# Fitting a minibinder to a sigma-24 subunit

A phenylalanine on one of the target's helices lies within reach of both helices of the starting binder, with nonpolar side chains on one side and a lysine and a tyrosine nearby. The target is an RpoE-like sigma-24 subunit of RNA polymerase from Roseimicrobium, and the binder is a 72-residue miniprotein.

Target sequence: MPPEAFMSSRDPDHAFLLGALERYEKPLIRYAIGIVGDVSQARDIAQDVFIRLSQSLGTLDRERLAPWLFTVCRNRALDHQRKFNRIIPMENDVLDMESSNAPTPADALEEQETSGQISRWIDQLPDKQREAVKMKFEAGLSYKEISEVLKTSVGNVGTLIHLGVTTLRERWLALNA

Starting binder: DDDDDDDDDEEERRRREEEEEEDRYLEYQPDIQILREMGIPTNFDPGTPPSDEEFEEVTSLAFDAFQALLRR

Computed backbone of the complex, before any changes:
């Protein structure tokens, strides 16, 4: 394992940014897809979020990184959604990136079909349930952090997540019956 | 739209701390229920406010369990 990239990063801010990218880039893209319905646009939004992060390192409260990232992402995605009138169909055709379509299943488990099915069920949840479930279970945010992103109460976050998980469990049980 | 001033009023600080403790309990309880719905055995009591360690353990366990479900 070559440590050159790590050793060449002398700036603590650079290490922080790389860690944030590694931790949150994929969850942010997944979150934005649920709002804008397009993978390419979601990737652009996530890139903009990290550019803004790099510009904010001097003022950012680093203990609040996750809610900051998701708040900025949400605002950008909603602005994008409003600007483009969201008439574009969100069919299963948004994998136009070279995600190496063939071997994403080389991610260790061919149960990607089942994982893909659960991810699709998450994307079909009502908007706030979907957002809360993704932030909780794909990104690891606390209910308090999620409540700040969604501008709602912690109790309501619990309700949203419970409803979403109940829906997913019911569908999972029906599939495995 | 309220301005939350961070005054050094001790009464305000104490109220915020109590509110934060209640917020953690509001997360702890449903996370235990989620674990039970997933069939994961737990020894945590949802009727008792958790210690900091219990809170982190339950929430981390719920996250890991759901991540494993996503791969399933």
């Amino acid at each position: 394992m070559p440590p050159e990239a790590f050793m060449s990063s002398r700036d603590p801010d650079h290490a922080f940014l790389l860690g944030a990218l590694e931790r949150y880039e994929k969850p942010l893209i997944r979150y934005a897809i649920g709002i804008v319905g397009d993978v390419s646009q979601a990737r652009d939004i996530a890139q903009d979020v990290f550019i803004r992060l790099s510009q904010s390192l001097g003022t950012l409260d680093r203990e609040r990184l996750a809610p900051w990232l998701f708040t900025v992402c949400r605002n950008r995605a909603l602005d994008h959604q409003r600007k483009f009138n969201r008439i574009i169909p969100m069919e299963n055709d948004v994998l136009d990136m070279e995600s190496s379509n063939a071997p994403t299943p080389a991610d260790a488990l061919e149960e990607q079909e089942t994982s893909g099915q659960i991810s699709r069920w998450i994307d079909q949840l009502p908007d706030k349930q979907r957002e809360a479930v993704k932030m909780k279970f794909e990104a690891g945010l606390s209910y308090k952090e999620i409540s700040e992103v969604l501008k709602t109460s912690v109790g309501n976050v619990g309700t949203l997540i419970h409803l979403g998980v109940t829906t997913l469990r019911e569908r999972w049980l029906a599939l495995n019956a | 739209d309220d301005d939350d001033d961070d005054d050094d009023d001790e009464e305000e600080r104490r109220r915020r701390e109590e509110e934060e403790e209640e917020d953690r309990y509001l997360e702890y309880q449903p996370d235990i229920q989620i674990l039970r719905e997933m069939g994961i055995p737990t020894n945590f009591d949802p009727g008792t406010p958790p210690s900091d360690e219990e809170f982190e353990e339950v929430t981390s366990l719920a996250f890991d369990a759901f991540q494993a479900l996503l791969r399933r």

Nothing here is measured in a lab: the structures and the effect of every edit are computed.

Each round edits the incumbent, the best design so far, and is judged against it. Residues numbered up to 72 belong to the binder, and those above 100 to the target. At the start, binder helix 1 runs from Lys144 past Tyr143 to Arg169, while helix 2 covers Phe137, Ile118 and Trp172.

## Round 1: F63W

Phe63, in helix 2, rests against the target's Phe137 and Gly140. With tryptophan there, the design is predicted to bind worse. The variant has no reliable placement, so it is only a guess that the larger ring lacks room.

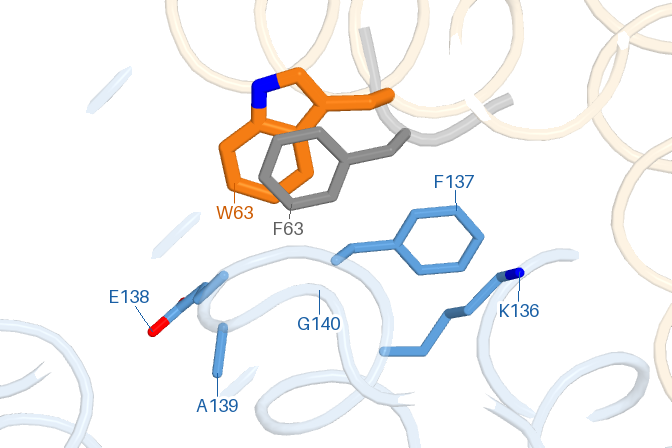
F63W overlaid on the earlier pose near Lys136 to Gly140, with the old side chain gray, the new one orange and target residues blue. These views use one predicted model apiece and draw its polar contacts as dashes; a bond that most other predictions lack is treated as absent in the text.

## Round 2: A62M

Ala62, also in helix 2, only grazes Phe137. Methionine leaves predicted binding unchanged. It does reach Phe137, but Leu69 loses touch with Ile118, and the two effects may cancel. Ala62 stays.

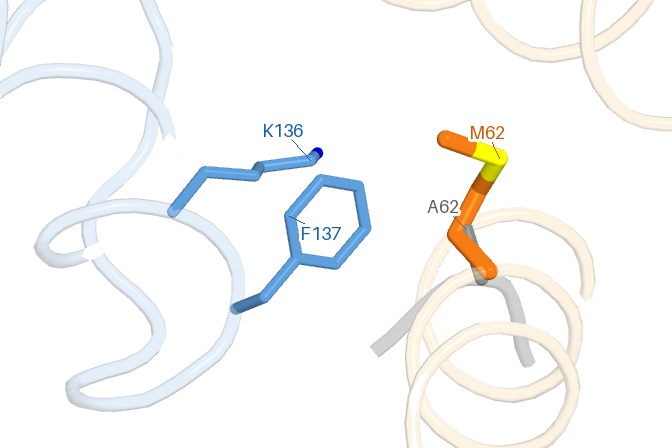
A62M beside the target's Lys136 and Phe137.

## Round 3: D2S + E37I

Asp2 lies in a loop with no lasting target contact, and Glu37 in helix 1 leans on Arg169. The pair is computed to be favorable and becomes the incumbent.

Ser2 remains free, while Ile37 touches both Arg169 and Trp172. Nearby contacts shift, and Asp23 loses its salt bridge to Lys144. Isoleucine plausibly suits arginine's hydrocarbon stem and the tryptophan ring, though neither edit is tested alone.

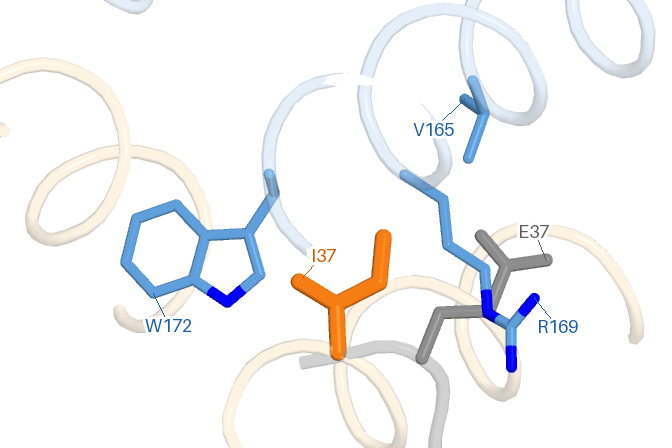
E37I with Val165, Arg169 and Trp172, the old binder overlaid on the new pose.

## Round 4: L26M + L69V

Leu26 in helix 1 lies against Tyr143 and hydrogen-bonds to it through the backbone. Leu69 in helix 2 touches Ile118 and Trp172. Predicted affinity falls, and the variant's position is uncertain. Valine may be too short to span its neighbors, but the methionine could equally be responsible.

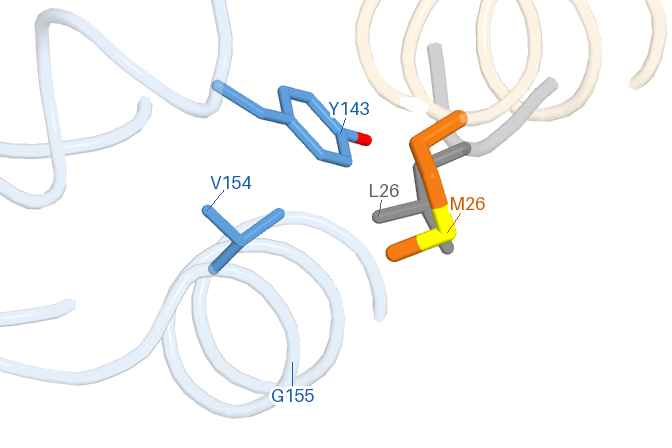
L26M overlaid on the earlier pose, near Tyr143, Val154 and Gly155.

## Round 5: R72E

The binder's last residue, Arg72, rests on Trp172 and shares a backbone hydrogen bond with Gln117. With glutamate, the modelled interaction gets much weaker, and no dependable complex emerges. A negative charge may be a poor partner for the tryptophan's electron-rich ring, especially on an already acidic binder.

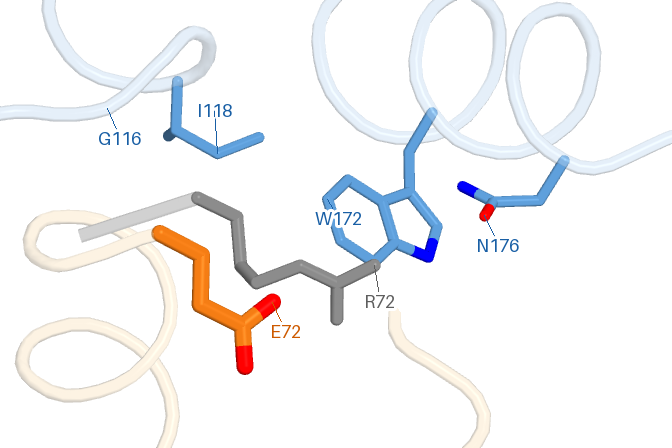
R72E near Gly116, Ile118, Trp172 and Asn176.

## Round 6: F63V

Phe63 now contacts Phe137 and Glu138. The design with valine is predicted to bind worse. Val63 just brushes Lys136 and Phe137, Leu70 trades Ser119 for Ile118, and Gln33 leaves Val165. These shifts give no clear cause, although valine's branched shape is generally awkward in a helix.

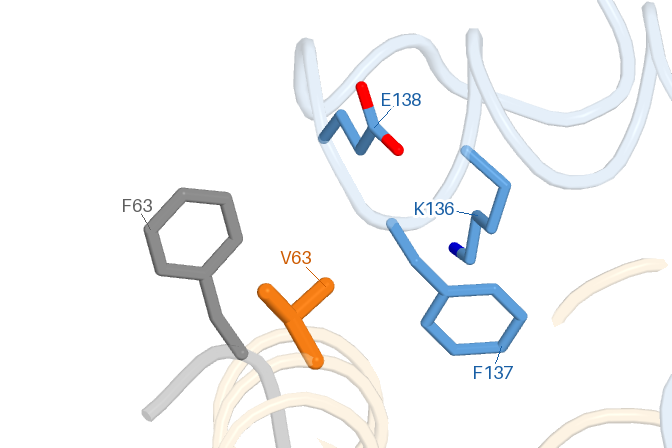
F63V next to Lys136, Phe137 and Glu138.

## Round 7: I37A + F63Y

Ile37 covers Arg169 and Trp172, and Phe63 meets Phe137 and Glu138. Together the edits are computed to be unfavorable, with no trustworthy binding arrangement. Alanine would give up nonpolar surface and tyrosine's hydroxyl might crowd the target, but their effects cannot be separated.

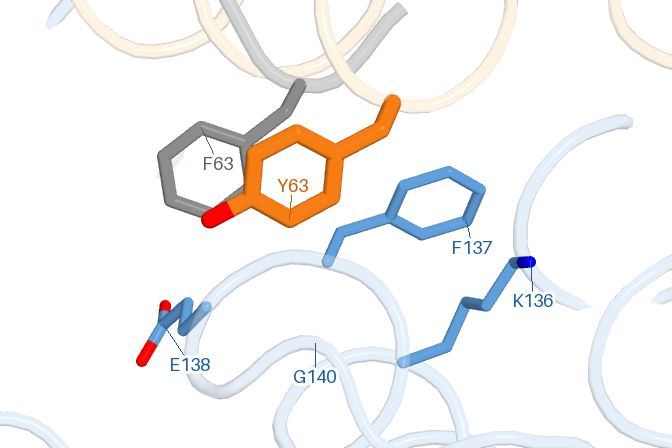
F63Y near Lys136, Phe137, Glu138 and Gly140.

## Round 8: L70N

Leu70, near the end of helix 2, sits against Ser119 and Glu138. Asparagine reduces predicted binding and leaves the placement in doubt. Despite those polar neighbors, the spot probably prefers a nonpolar side chain, and asparagine is also a weak helix former.

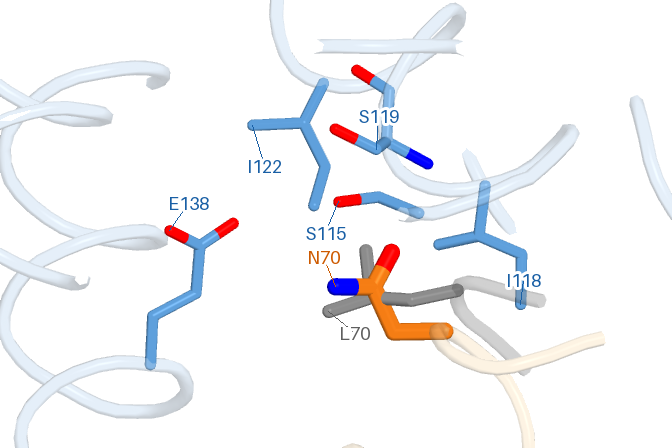
L70N among Ser115, Ile118, Ser119, Ile122 and Glu138.

## Round 9: M38L

Met38 in helix 1 has no consistent partner on the target. With leucine, predicted affinity rises, and the edit joins the incumbent.

Leu38 settles on Val165, where a compact nonpolar side chain may sit more steadily than flexible methionine. Further along, Asp23 regains its salt bridge to Lys144, while Glu27 loses its own to Lys136.

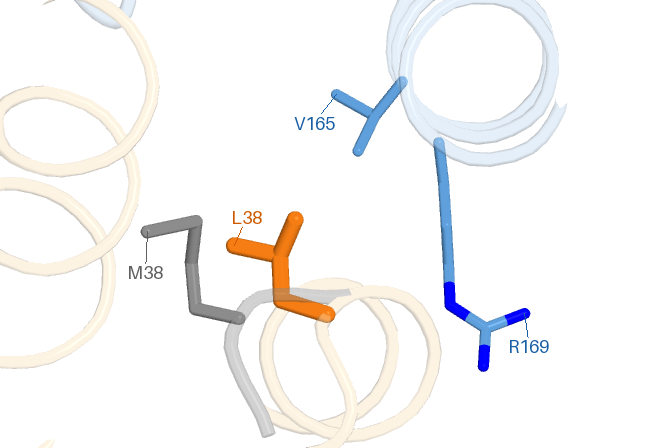
M38L with Val165 and Arg169, the old binder overlaid on the new pose.

## Round 10: L69F

Leu69 lies between Ile118 and Trp172. Phenylalanine makes the modelled interaction stronger and is carried forward.

Phe69 keeps both partners and adds Leu168 and Arg169, suggesting that its ring fills a hydrophobic hollow that leucine only partly occupies. Helix 1 also gains contact with His162.

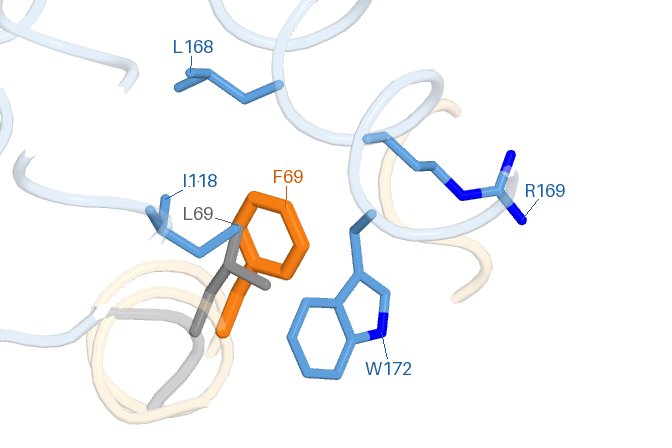
L69F surrounded by Ile118, Leu168, Arg169 and Trp172.

## Round 11: P30G

Pro30, within helix 1, presses on Tyr143 and makes a backbone hydrogen bond to His162. The glycine variant is predicted to bind far better and takes over as incumbent.

Gly30 itself hardly meets Tyr143, and Asp31 loses its contacts with that ring. However, Glu27 recovers its salt bridge to Lys136, Asp23 reaches Val154, and Ile34 reaches Ile161. Removing proline's rigid ring may let the whole helix seat more comfortably.

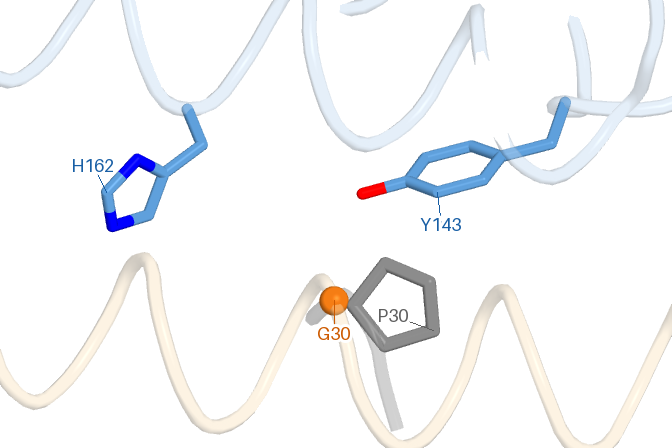
P30G near Tyr143 and His162.

## Round 12: R72Q

Arg72 still rests on Trp172. With glutamine, predicted affinity holds level, so arginine stays. Gln72 lies against Trp172 and hydrogen-bonds to it. A positive charge thus seems dispensable, and the trouble in round 5 may be the negative one.

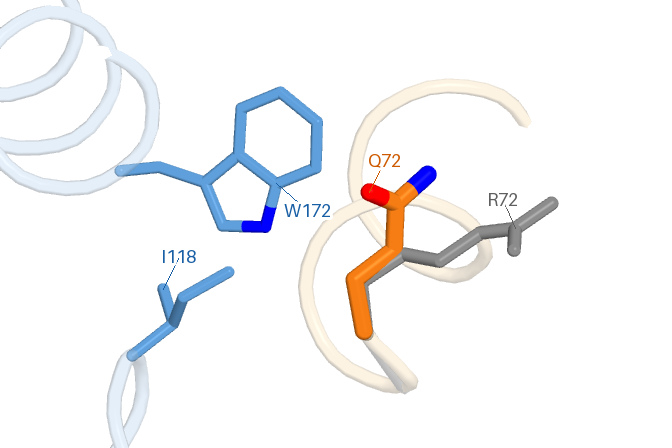
R72Q beside Ile118 and Trp172.

## Round 13: F66H

Phe66 in helix 2 nestles among Ile122, Phe137, Val165 and Leu168. Histidine is computed to be unfavorable. It keeps only Phe137, and its smaller, polar ring is probably a poor match for this oily pocket.

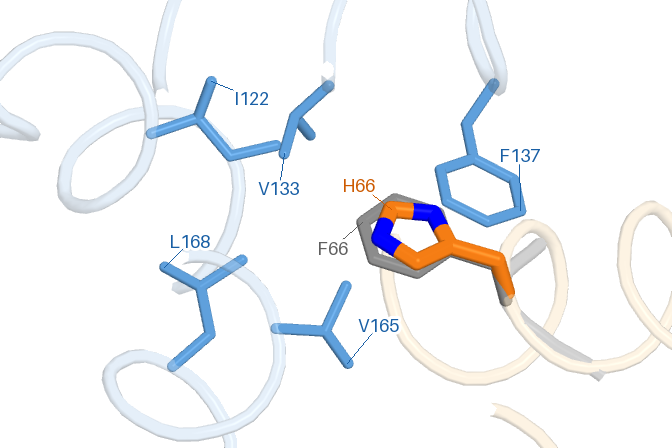
F66H among Ile122, Val133, Phe137, Val165 and Leu168.

## Round 14: R24M + F63S

Arg24 in helix 1 makes no sustained target contact, and Phe63 touches Phe137. Predicted binding is essentially unchanged, and neither edit is kept.

Met24 stays clear of the target, and Ser63 only skims Phe137. Gly30 and Asp31 gain hydrogen bonds to His162 and Tyr143 respectively, perhaps offsetting Ile34's lost contact with Val165.

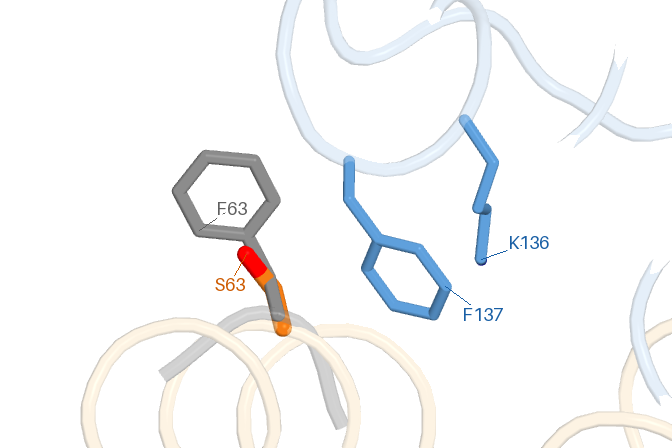
F63S, one of the paired edits, near Lys136 and Phe137.

## Round 15: I34Y

Ile34 in helix 1 fits against Phe137, Ile161 and Val165. With tyrosine, the modelled interaction gets weaker.

Tyr34 reaches His162 and hydrogen-bonds to Tyr143, yet it loses Val165, as do Leu38 and Phe66. The bulky ring seems to win its own contacts by disturbing the packing around it.

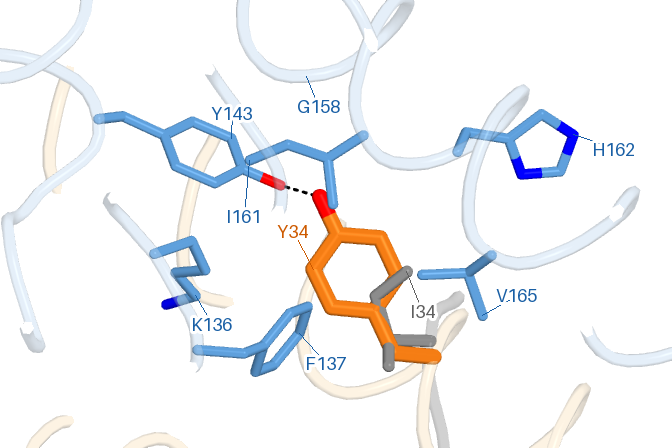
I34Y with neighbors including Phe137, Tyr143, Ile161, His162 and Val165.

## Round 16: F63S

This time Phe63, resting on Phe137, changes to serine alone. The design is predicted to bind about as well, and the incumbent stands.

Ser63 again has little contact, and helix 1 gains hydrogen bonds while loosening at Val165 and Arg169. The ring at 63 appears optional in this design, so its loss alone may not explain valine's earlier result.

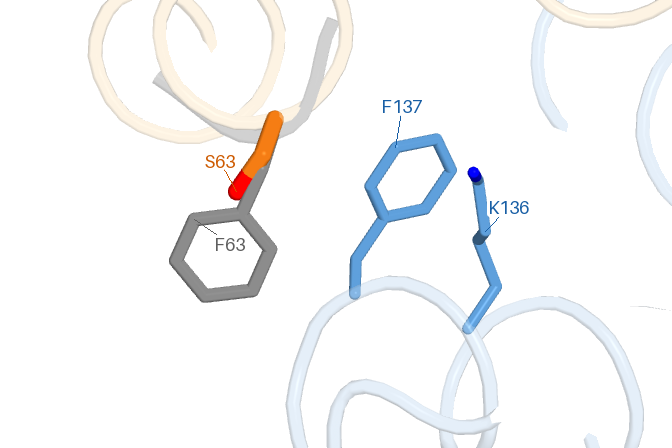
F63S beside Lys136 and Phe137.

## Round 17: E17R

Glu17 in helix 1 has no regular contact with the target. Reversing its charge is computed to be neutral, and the edit is not kept. Arg17 finds no partner either, probably because it lies too far from the interface.

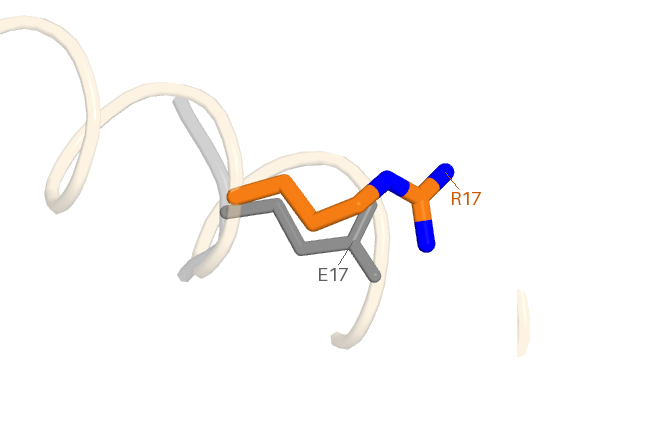
E17R, with no target residue close enough to draw.

## The best design

The overall best is the incumbent from round 11, carrying D2S + P30G + E37I + M38L + L69F. It is predicted to bind far better than the start, with a confidently modelled interface.

Final binder: DSDDDDDDDEEERRRREEEEEEDRYLEYQGDIQILRILGIPTNFDPGTPPSDEEFEEVTSLAFDAFQAFLRR

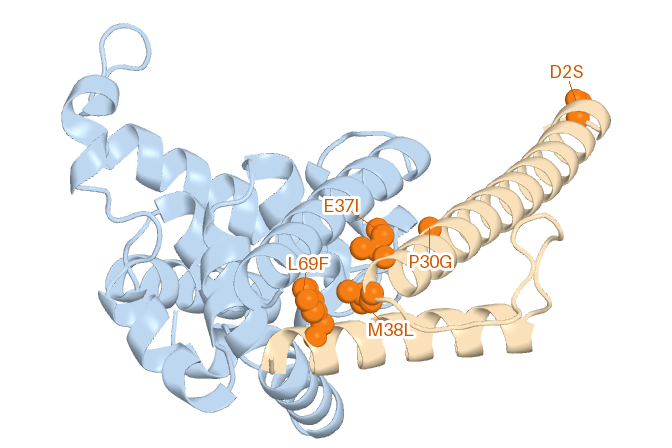
The final complex, with the target pale blue, the binder pale orange and side chains that differ from the start as orange spheres.

## What this target wants

The predictions favor a hydrophobic core built from both binder helices. In helix 2, they favor phenylalanine at 66 against Ile122, Phe137 and Leu168, phenylalanine at 69 between Ile118 and Trp172, and leucine at 70. In helix 1, they favor medium-sized aliphatic side chains around Val165: Ile34, Leu38 and probably Ile37.

At the edge, glycine is strongly preferred to proline at 30. Glu27 and Asp31 form modelled salt bridges with Lys136, though neither is tested by an edit. Position 63 accepts phenylalanine or serine, and position 72 arginine or glutamine.

The predictions argue against histidine at 66, asparagine at 70, tyrosine at 34, tryptophan or valine at 63, and above all glutamate at 72.